# Minibinder variants against signal peptidase I

## The starting design and its interface

The starting design was a 71-residue minibinder against signal peptidase I from Eubacteriales, an enzyme of the family that cuts signal peptides from exported proteins. All structures and binding changes described here were predicted by computer, and none was measured in the lab.

Target sequence: MTYEEYFKRHTELIYRNVGVSMLPMLKQGRDLFILKKKTDQRCKKYDVVLYYRKPGQYVLHRIVEVHEKEYVILGDNCEHKEYGIKEEDILAVMDSFVRKGKIISVSNWKYKLYAYLWYGIYPFRKQIFRWKRMAGRVRRVAKKAKK

Starting design: SRQRRLIERLIRRVEREYERAKRGEGPYSRTMPIIYAVDPDDPRASDPAYNGGASADPLEGYEEILRILRA

Predicted structure:
Amino acid sequence: MTYEEYFKRHTELIYRNVGVSMLPMLKQGRDLFILKKKTDQRCKKYDVVLYYRKPGQYVLHRIVEVHEKEYVILGDNCEHKEYGIKEEDILAVMDSFVRKGKIISVSNWKYKLYAYLWYGIYPFRKQIFRWKRMAGRVRRVAKKAKK
Amino acid sequence: SRQRRLIERLIRRVEREYERAKRGEGPYSRTMPIIYAVDPDDPRASDPAYNGGASADPLEGYEEILRILRA
């Protein structure tokens, strides 16, 4: 069964993600998310969405830009934005998440502040990713030069 | 409390789905795709250590969900 078929019969999903790209908000093994079936309304900036990524993946990341013909998506722990995500690719929107026995709604003001500020420091976080890559290359070059 | 009652309701819902999955009933547990939070450009995206050792076994997925809810 696909998630497209699932959401024809169901309006809500509680489930888990695999991977690290929604850190620090969602940690595999610690947190769960609760999704609601996508309506005909356009998604909003900062919405966390379940979408189909060609070929054959279902992904949970954050909308960071809303445009007439596409959404731009970025995982909370990702360096690079993903462009060209169409309305039809989006299947569900996160309504809340579960952490330490509590359900935290996306309408919670502390969550909204997190989403705003975390994306707000994305240029700095992106530069940190770049520095880490450069440091790794320098170590590899230095190691080979010692031979 | 309201949070406690909501969490207990979620647990009962997931327990029902898990029991059905153990009996081979319902399509959710045997055919539900993994939902990834993985950077598509990371060369480690297929590495089990990077993706938390993802399992295609839906029973393991339900067991993990219940463990998290009951924590």

The binder had two helices joined by a long loop. Helix 1 lay against target Ile14 and Ile103, with a salt bridge to target Glu12. Helix 2 covered target Leu32 and formed a salt bridge with target Arg16. Between them, binder Ile35 to Ala37 ran along the target like a strand, making backbone hydrogen bonds with target Val18, Val20, Ser21, Tyr58 and Leu60.

Each step made one replacement in the template, meaning the best binder design up to that point.

## The strand-like segment of the loop

Step 1 made V38G. Binder Val38 had hydrogen bonded through its backbone to target Ser21 and Arg53. Of the two, the template and the variant, neither was predicted to be the better binder, so the template stayed. The glycine held no steady contact with the target, which suggests that those bonds were dispensable in this setting.

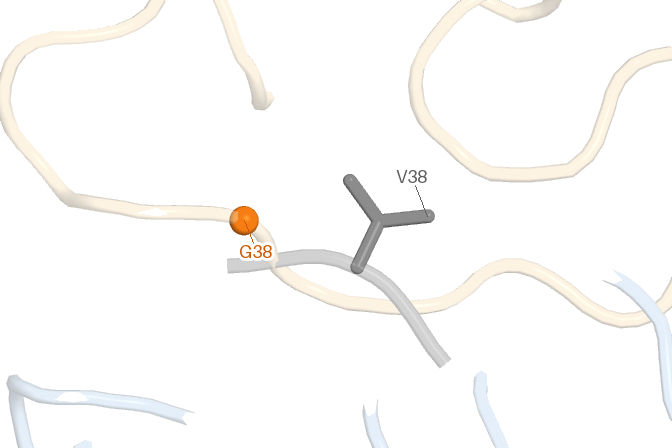
V38G with the old binder laid onto the new pose, the old side chain in gray and the new in orange; target residues, blue in close-ups, are too distant to be drawn here. Here and below, any dashes link polar atoms that lie close in one sampled model; the description keeps to bonds found in a majority of the models.

Step 2, I34V, shortened binder Ile34, which rested on target Val18. Predicted affinity after the replacement was unchanged, and it was not kept. Valine reached the same target residue, so the extra carbon of isoleucine probably added little.

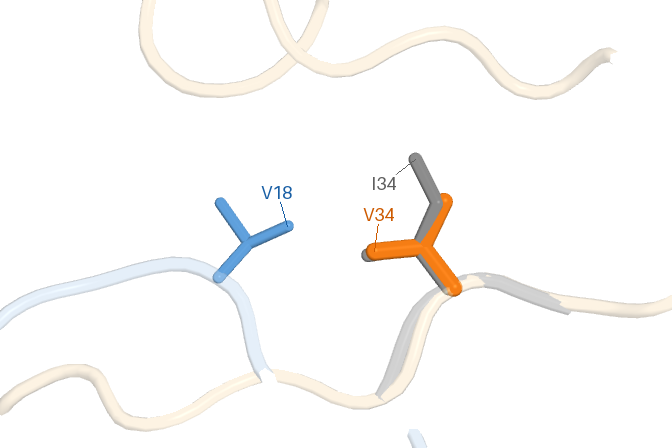
I34V beside target Val18.

Step 3 was Y36R. Binder Tyr36 lay against target Gln57 and paired its backbone with target Tyr58 and Leu60. The model suggested that Y36R left affinity where it was, and tyrosine stayed. Arginine preserved all these contacts, while binder Asp41 gained a hydrogen bond to target His80. The backbone pairing, which either residue can supply, seemed to matter more than the ring.

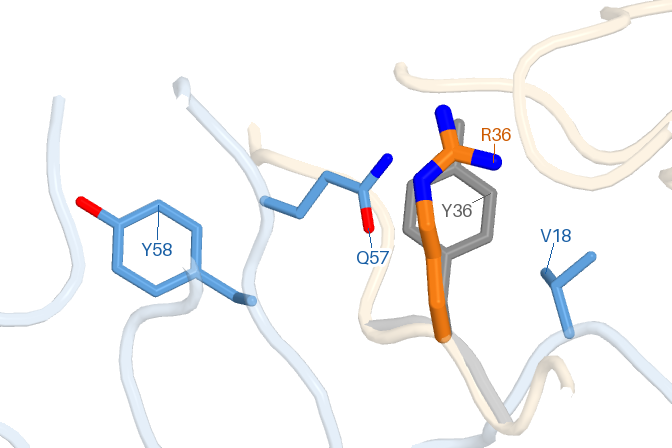
Y36R with target Val18, Gln57 and Tyr58.

Step 4, D41P, replaced binder Asp41, which only grazed target His80. The variant was flagged as probably indistinguishable from the template in predicted binding and was set aside. Proline made no lasting target contact, although binder Ala37 now met target Gly19. The aspartate apparently had little to lose at this edge of the interface.

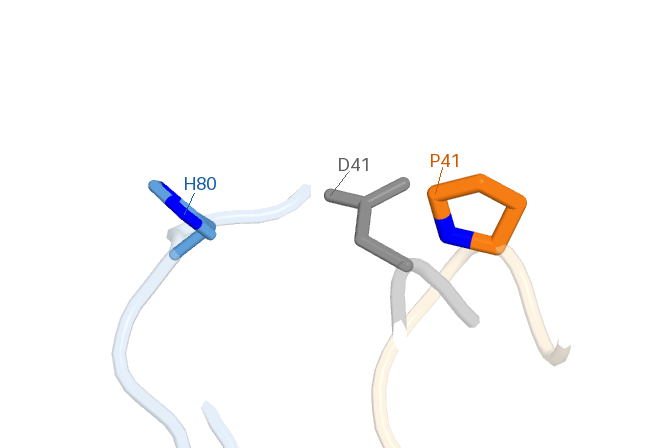
D41P near target His80.

Step 5 made P40E, where binder Pro40 had leaned on target Arg53. Between template and variant, the prediction favored neither, so proline remained. Glutamate touched both target Arg53 and the like-charged Glu82. Binder Pro33 also reached target Met1, and binder Asp39 bonded to the backbone of target Glu79. Repulsion between the acids may have offset any gain.

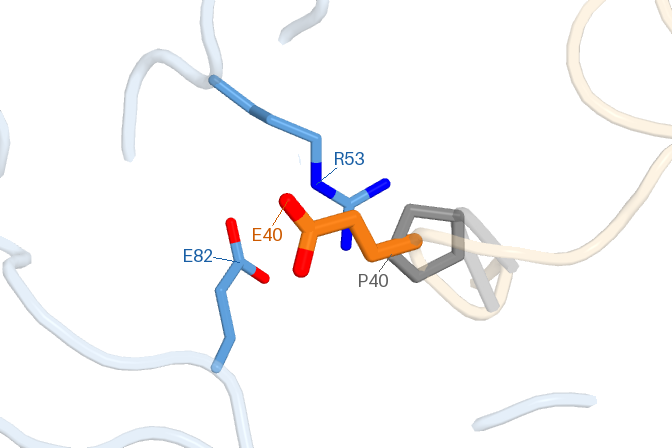
P40E with target Arg53 and Glu82.

Step 6 was I35K. Binder Ile35 sat among target Tyr3, Tyr15, Phe33 and Leu50, its backbone paired with target Val18. Computed affinity afterward was unchanged, and the template kept isoleucine. Lysine left the hydrophobic cluster and paired its backbone with target Tyr58 instead. Binder Ile34 picked up target Val59, and binder Pro33 lost target Tyr58. The segment may have rearranged to avoid burying a charge, but the contacts did not explain why this cost nothing.

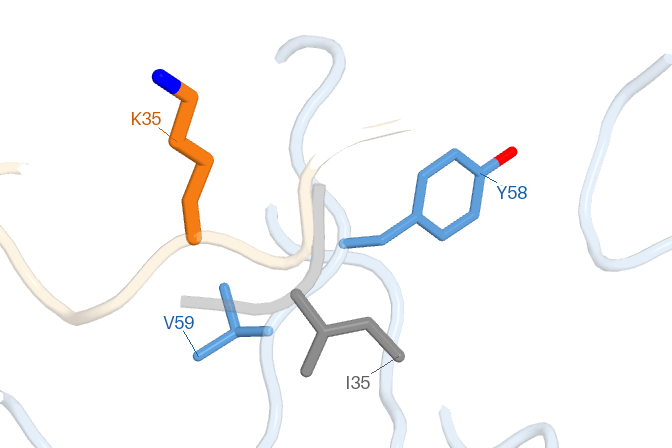
I35K with target Tyr58 and Val59, the old binder laid onto the new pose.

## Helix 1 and the start of the loop

Step 7, V14L, enlarged binder Val14, which just brushed target Ile14. The model put affinity at about its earlier level, and valine stayed. Leucine settled against target Ile14, and the binder's loop added contacts with target Met1, Glu79 and His80. There seemed to be room for a larger side chain here, but no need for one.

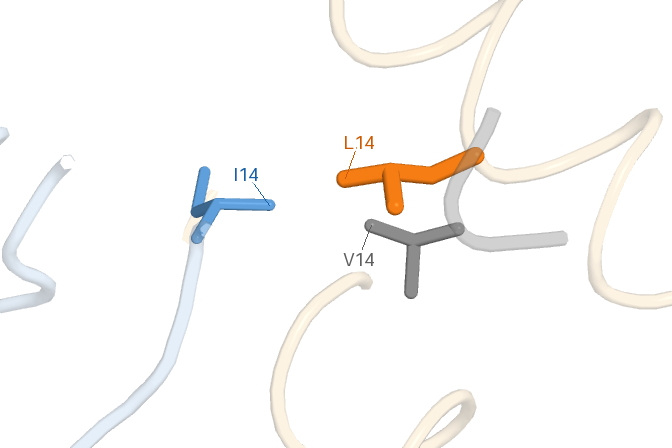
V14L beside target Ile14.

Step 8 made R13I. Binder Arg13 had formed a salt bridge with target Glu12 and a hydrogen bond to its backbone. The prediction flagged R13I as probably no different from the template, and it was dropped. Isoleucine found no stable partner. Exposed salt bridges often contribute little because water competes for both charges, which may have applied here.

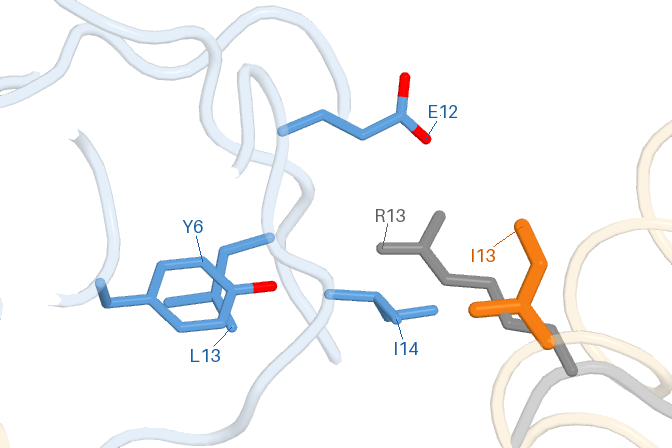
R13I with target Tyr6, Glu12, Leu13 and Ile14.

Step 9 was Y28Q, at a loop position where binder Tyr28 lay against target Tyr6. Of the two designs, the better predicted binder was the variant, which became the template. Glutamine contacted target Leu13. Nearby, binder Arg30 met target Met1, and binder Thr31 paired backbones with that same residue. Binder Ile7 gained target Lys102, while binder Leu6 and Leu10 left target Ile103 and binder Ile68 left target Arg30. Removing the bulky ring plausibly let the loop fit more closely against the target's N-terminus.

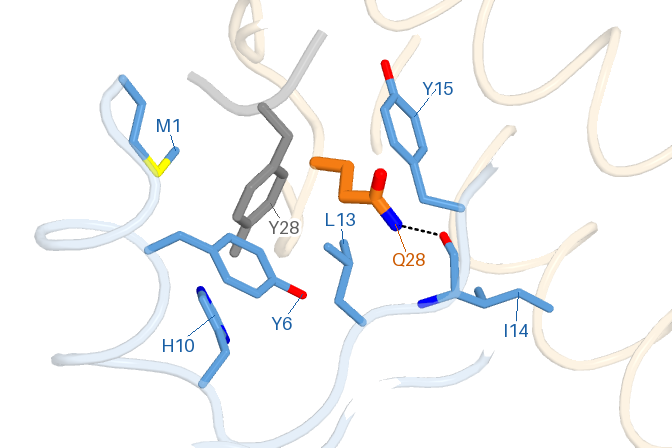
Y28Q with target Met1, Tyr6, His10, Leu13, Ile14 and Tyr15.

## The returning loop and the helix faces

Step 10, A54P, changed binder Ala54, which in this template touched target Val18. Predicted affinity after the replacement was reduced, so alanine stayed. Proline had no steady target contact. Binder Gln28 lost target Leu13 and helix 2 lost contacts with target Ile14 and Asp31, although binder Leu6 and Leu10 regained target Ile103. Proline's restricted backbone may have reshaped the loop and disturbed distant contacts.

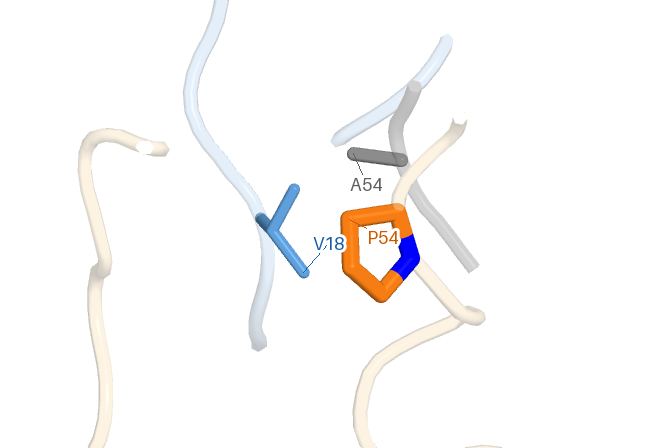
A54P near target Val18.

Step 11 made L10A, trimming binder Leu10 where it rested on target Ile14. The model suggested that affinity stayed where it was, and leucine was retained. Alanine scarcely reached target Ile14, but binder Val14 now lay against it, and binder Arg13 bonded to the backbone of target Glu12. Binder Pro27 traded target Tyr6 and His10 for Met1, and binder Ile7 lost target Lys102. Neighbors on the helix probably compensated for the missing bulk.

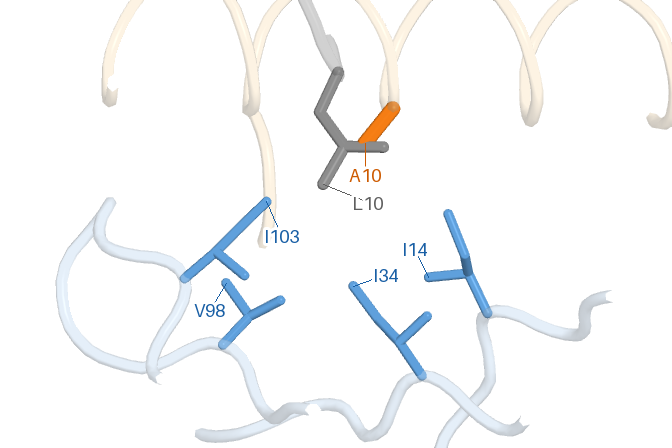
L10A with target Ile14, Ile34, Val98 and Ile103.

Step 12 was I68E, on helix 2. Binder Ile68 had nestled against target Gly29, Asp31 and Leu32. The variant was flagged as probably looser than the template in predicted binding and was discarded. The pose shifted, leaving glutamate against target Lys100. Despite some new hydrophobic contacts elsewhere, binder Gln3 lost target Lys102 and Ile103, and binder Ile7 lost target Gly101. An acid was likely a poor match for a patch containing a leucine and an aspartate.

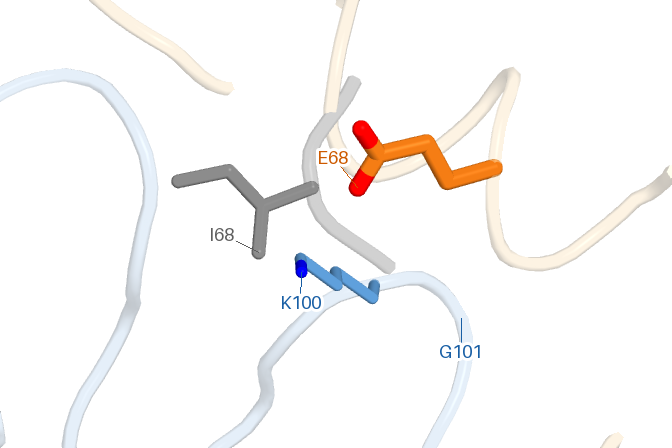
I68E with target Lys100 and Gly101, the old binder laid onto the new pose.

## The loop around target Ser21 and Gln57

Step 13, A45E, replaced binder Ala45, whose backbone hydrogen bonded to target Gln57. Neither template nor variant emerged as the better predicted binder, and alanine remained. Glutamate lacked that bond and only skimmed target Val20 and Ser21, while binder Leu69 gained target Val98. The charge probably stayed mostly in solvent, where it would have little effect.

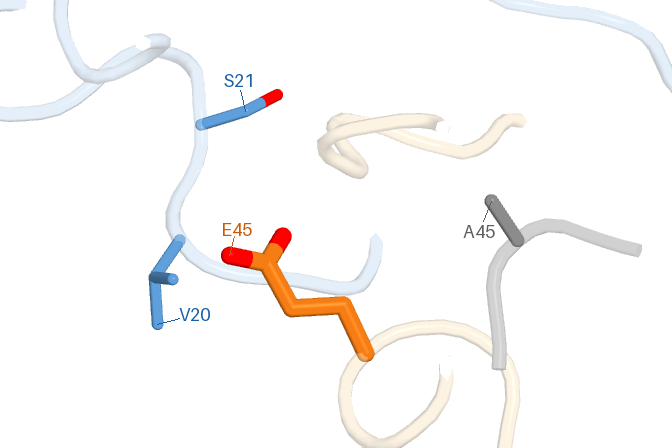
A45E with target Val20 and Ser21, the old binder laid onto the new pose.

Step 14 made V38M, again at the binder valine whose backbone bonded to target Ser21 and Arg53. Computed affinity after V38M was improved, and the variant became the template. Methionine kept both bonds. Binder Asn51 now touched target Gly56 and binder Gly52 paired backbones with it, while binder Ala45 lost its bond to target Gln57. With no new contact from the side chain itself, the benefit may have been indirect, through a change in how the loop lay.

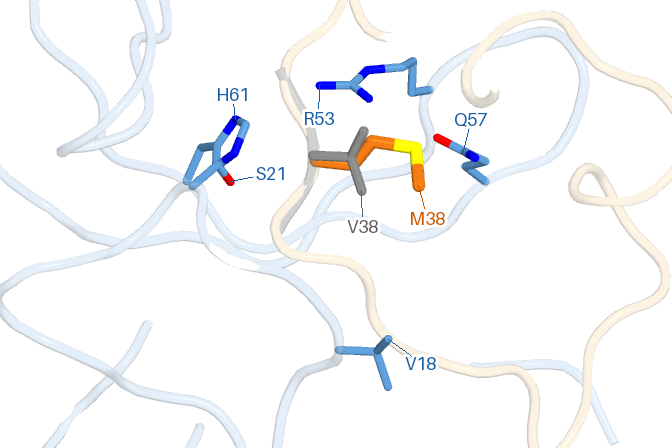
V38M with target Val18, Ser21, Arg53, Gln57 and His61.

## Along target Ile14 to Ser21

Step 15 was L10M, where binder Leu10 still rested on target Ile14. The model suggested that L10M left affinity lower than before, so it was not carried forward. Methionine reached target Ile14, Ile34 and Ile103, while binder Asn51 lost target Gly56. Since alanine had been tolerated here, the longer, more flexible chain may have been costly to accommodate, though the contacts alone did not account for the result.

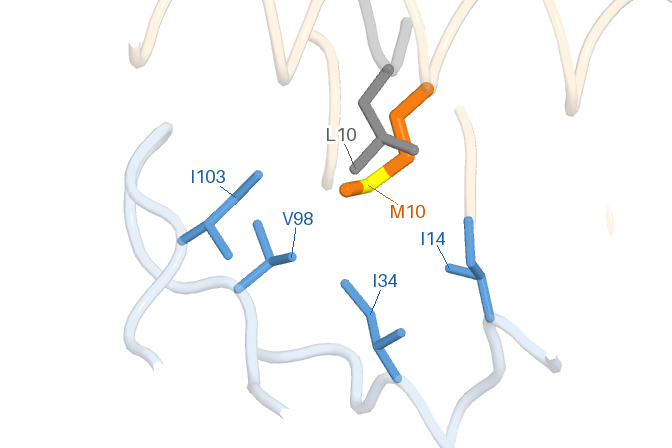
L10M with target Ile14, Ile34, Val98 and Ile103.

Step 16, G61V, added a side chain at binder Gly61 in helix 2, which had made only glancing contact with target Arg16. The prediction flagged G61V as probably tighter than the template, and it was adopted. Valine lay against target Tyr15. Binder Gln28 gained a hydrogen bond to the backbone of target Ile14, and the backbones of binder Ala45 and Gly52 bonded to target Gln57 and target Gln28, respectively. Loop contacts with target Gly19, Gly56 and His80 were lost. Valine likely helped by covering the aromatic ring, and perhaps by making the helix less flexible.

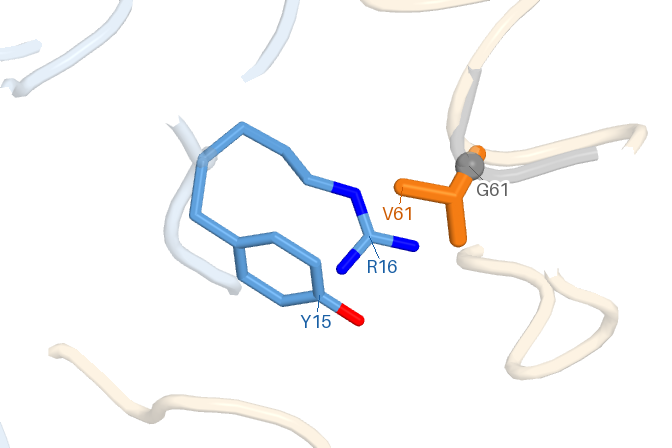
G61V with target Tyr15 and Arg16.

Step 17 made M38V, returning valine to the place where binder Met38 bonded through its backbone to target Ser21 and Arg53. Of the two, the better predicted binder was the template, so methionine stayed. Valine kept those bonds, and the loop gained contacts with target Glu79 and His80. However, binder Gln28 and Gly52 lost their hydrogen bonds to the target, and binder Leu69 left target Val98. This again pointed to an indirect effect of binder position 38 on the wider fit.

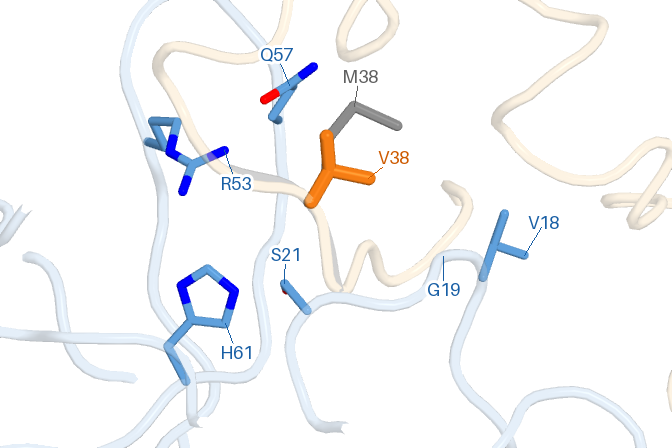
M38V with target Val18, Gly19, Ser21, Arg53, Gln57 and His61.

## The whole interface

The best design was the template from step 16, carrying Y28Q, V38M and G61V. It ranked far above the start in predicted binding, and its interface was modelled with confidence.

Final design: SRQRRLIERLIRRVEREYERAKRGEGPQSRTMPIIYAMDPDDPRASDPAYNGGASADPLEVYEEILRILRA

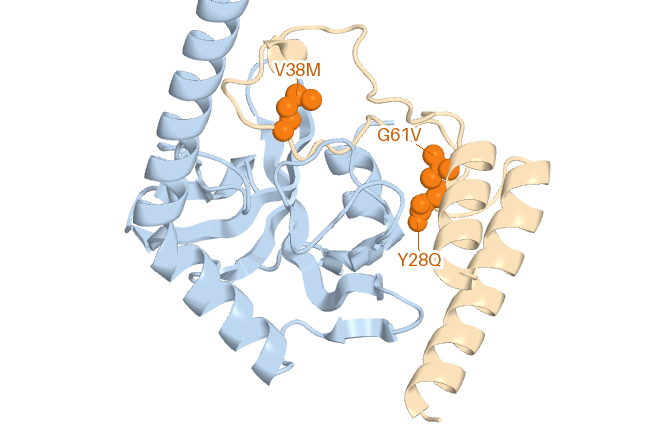
The whole final complex, with the target in pale blue, the binder in pale orange and the side chains that differ from the start as orange spheres.

The predictions favored a binder that paired the backbone of its residues 35 to 37 with the target between Val18 and Tyr58, flanked by hydrophobic helix faces. On helix 2, they favored valine over glycine at position 61, against target Tyr15, and a nonpolar residue such as isoleucine at 68, against target Leu32. In the binder's loop, they preferred the slimmer, polar glutamine to tyrosine at 28, within reach of the backbone of target Ile14. They also preferred methionine to valine at 38, a result that held in both directions.

Binder positions 13, 14, 34, 35, 36, 40, 41 and 45 each tolerated the one replacement tried, and position 10 accepted leucine or alanine. The choices to avoid, according to the predictions, were an acid at binder position 68, proline at 54 and methionine at 10, even though that methionine touched more of the target.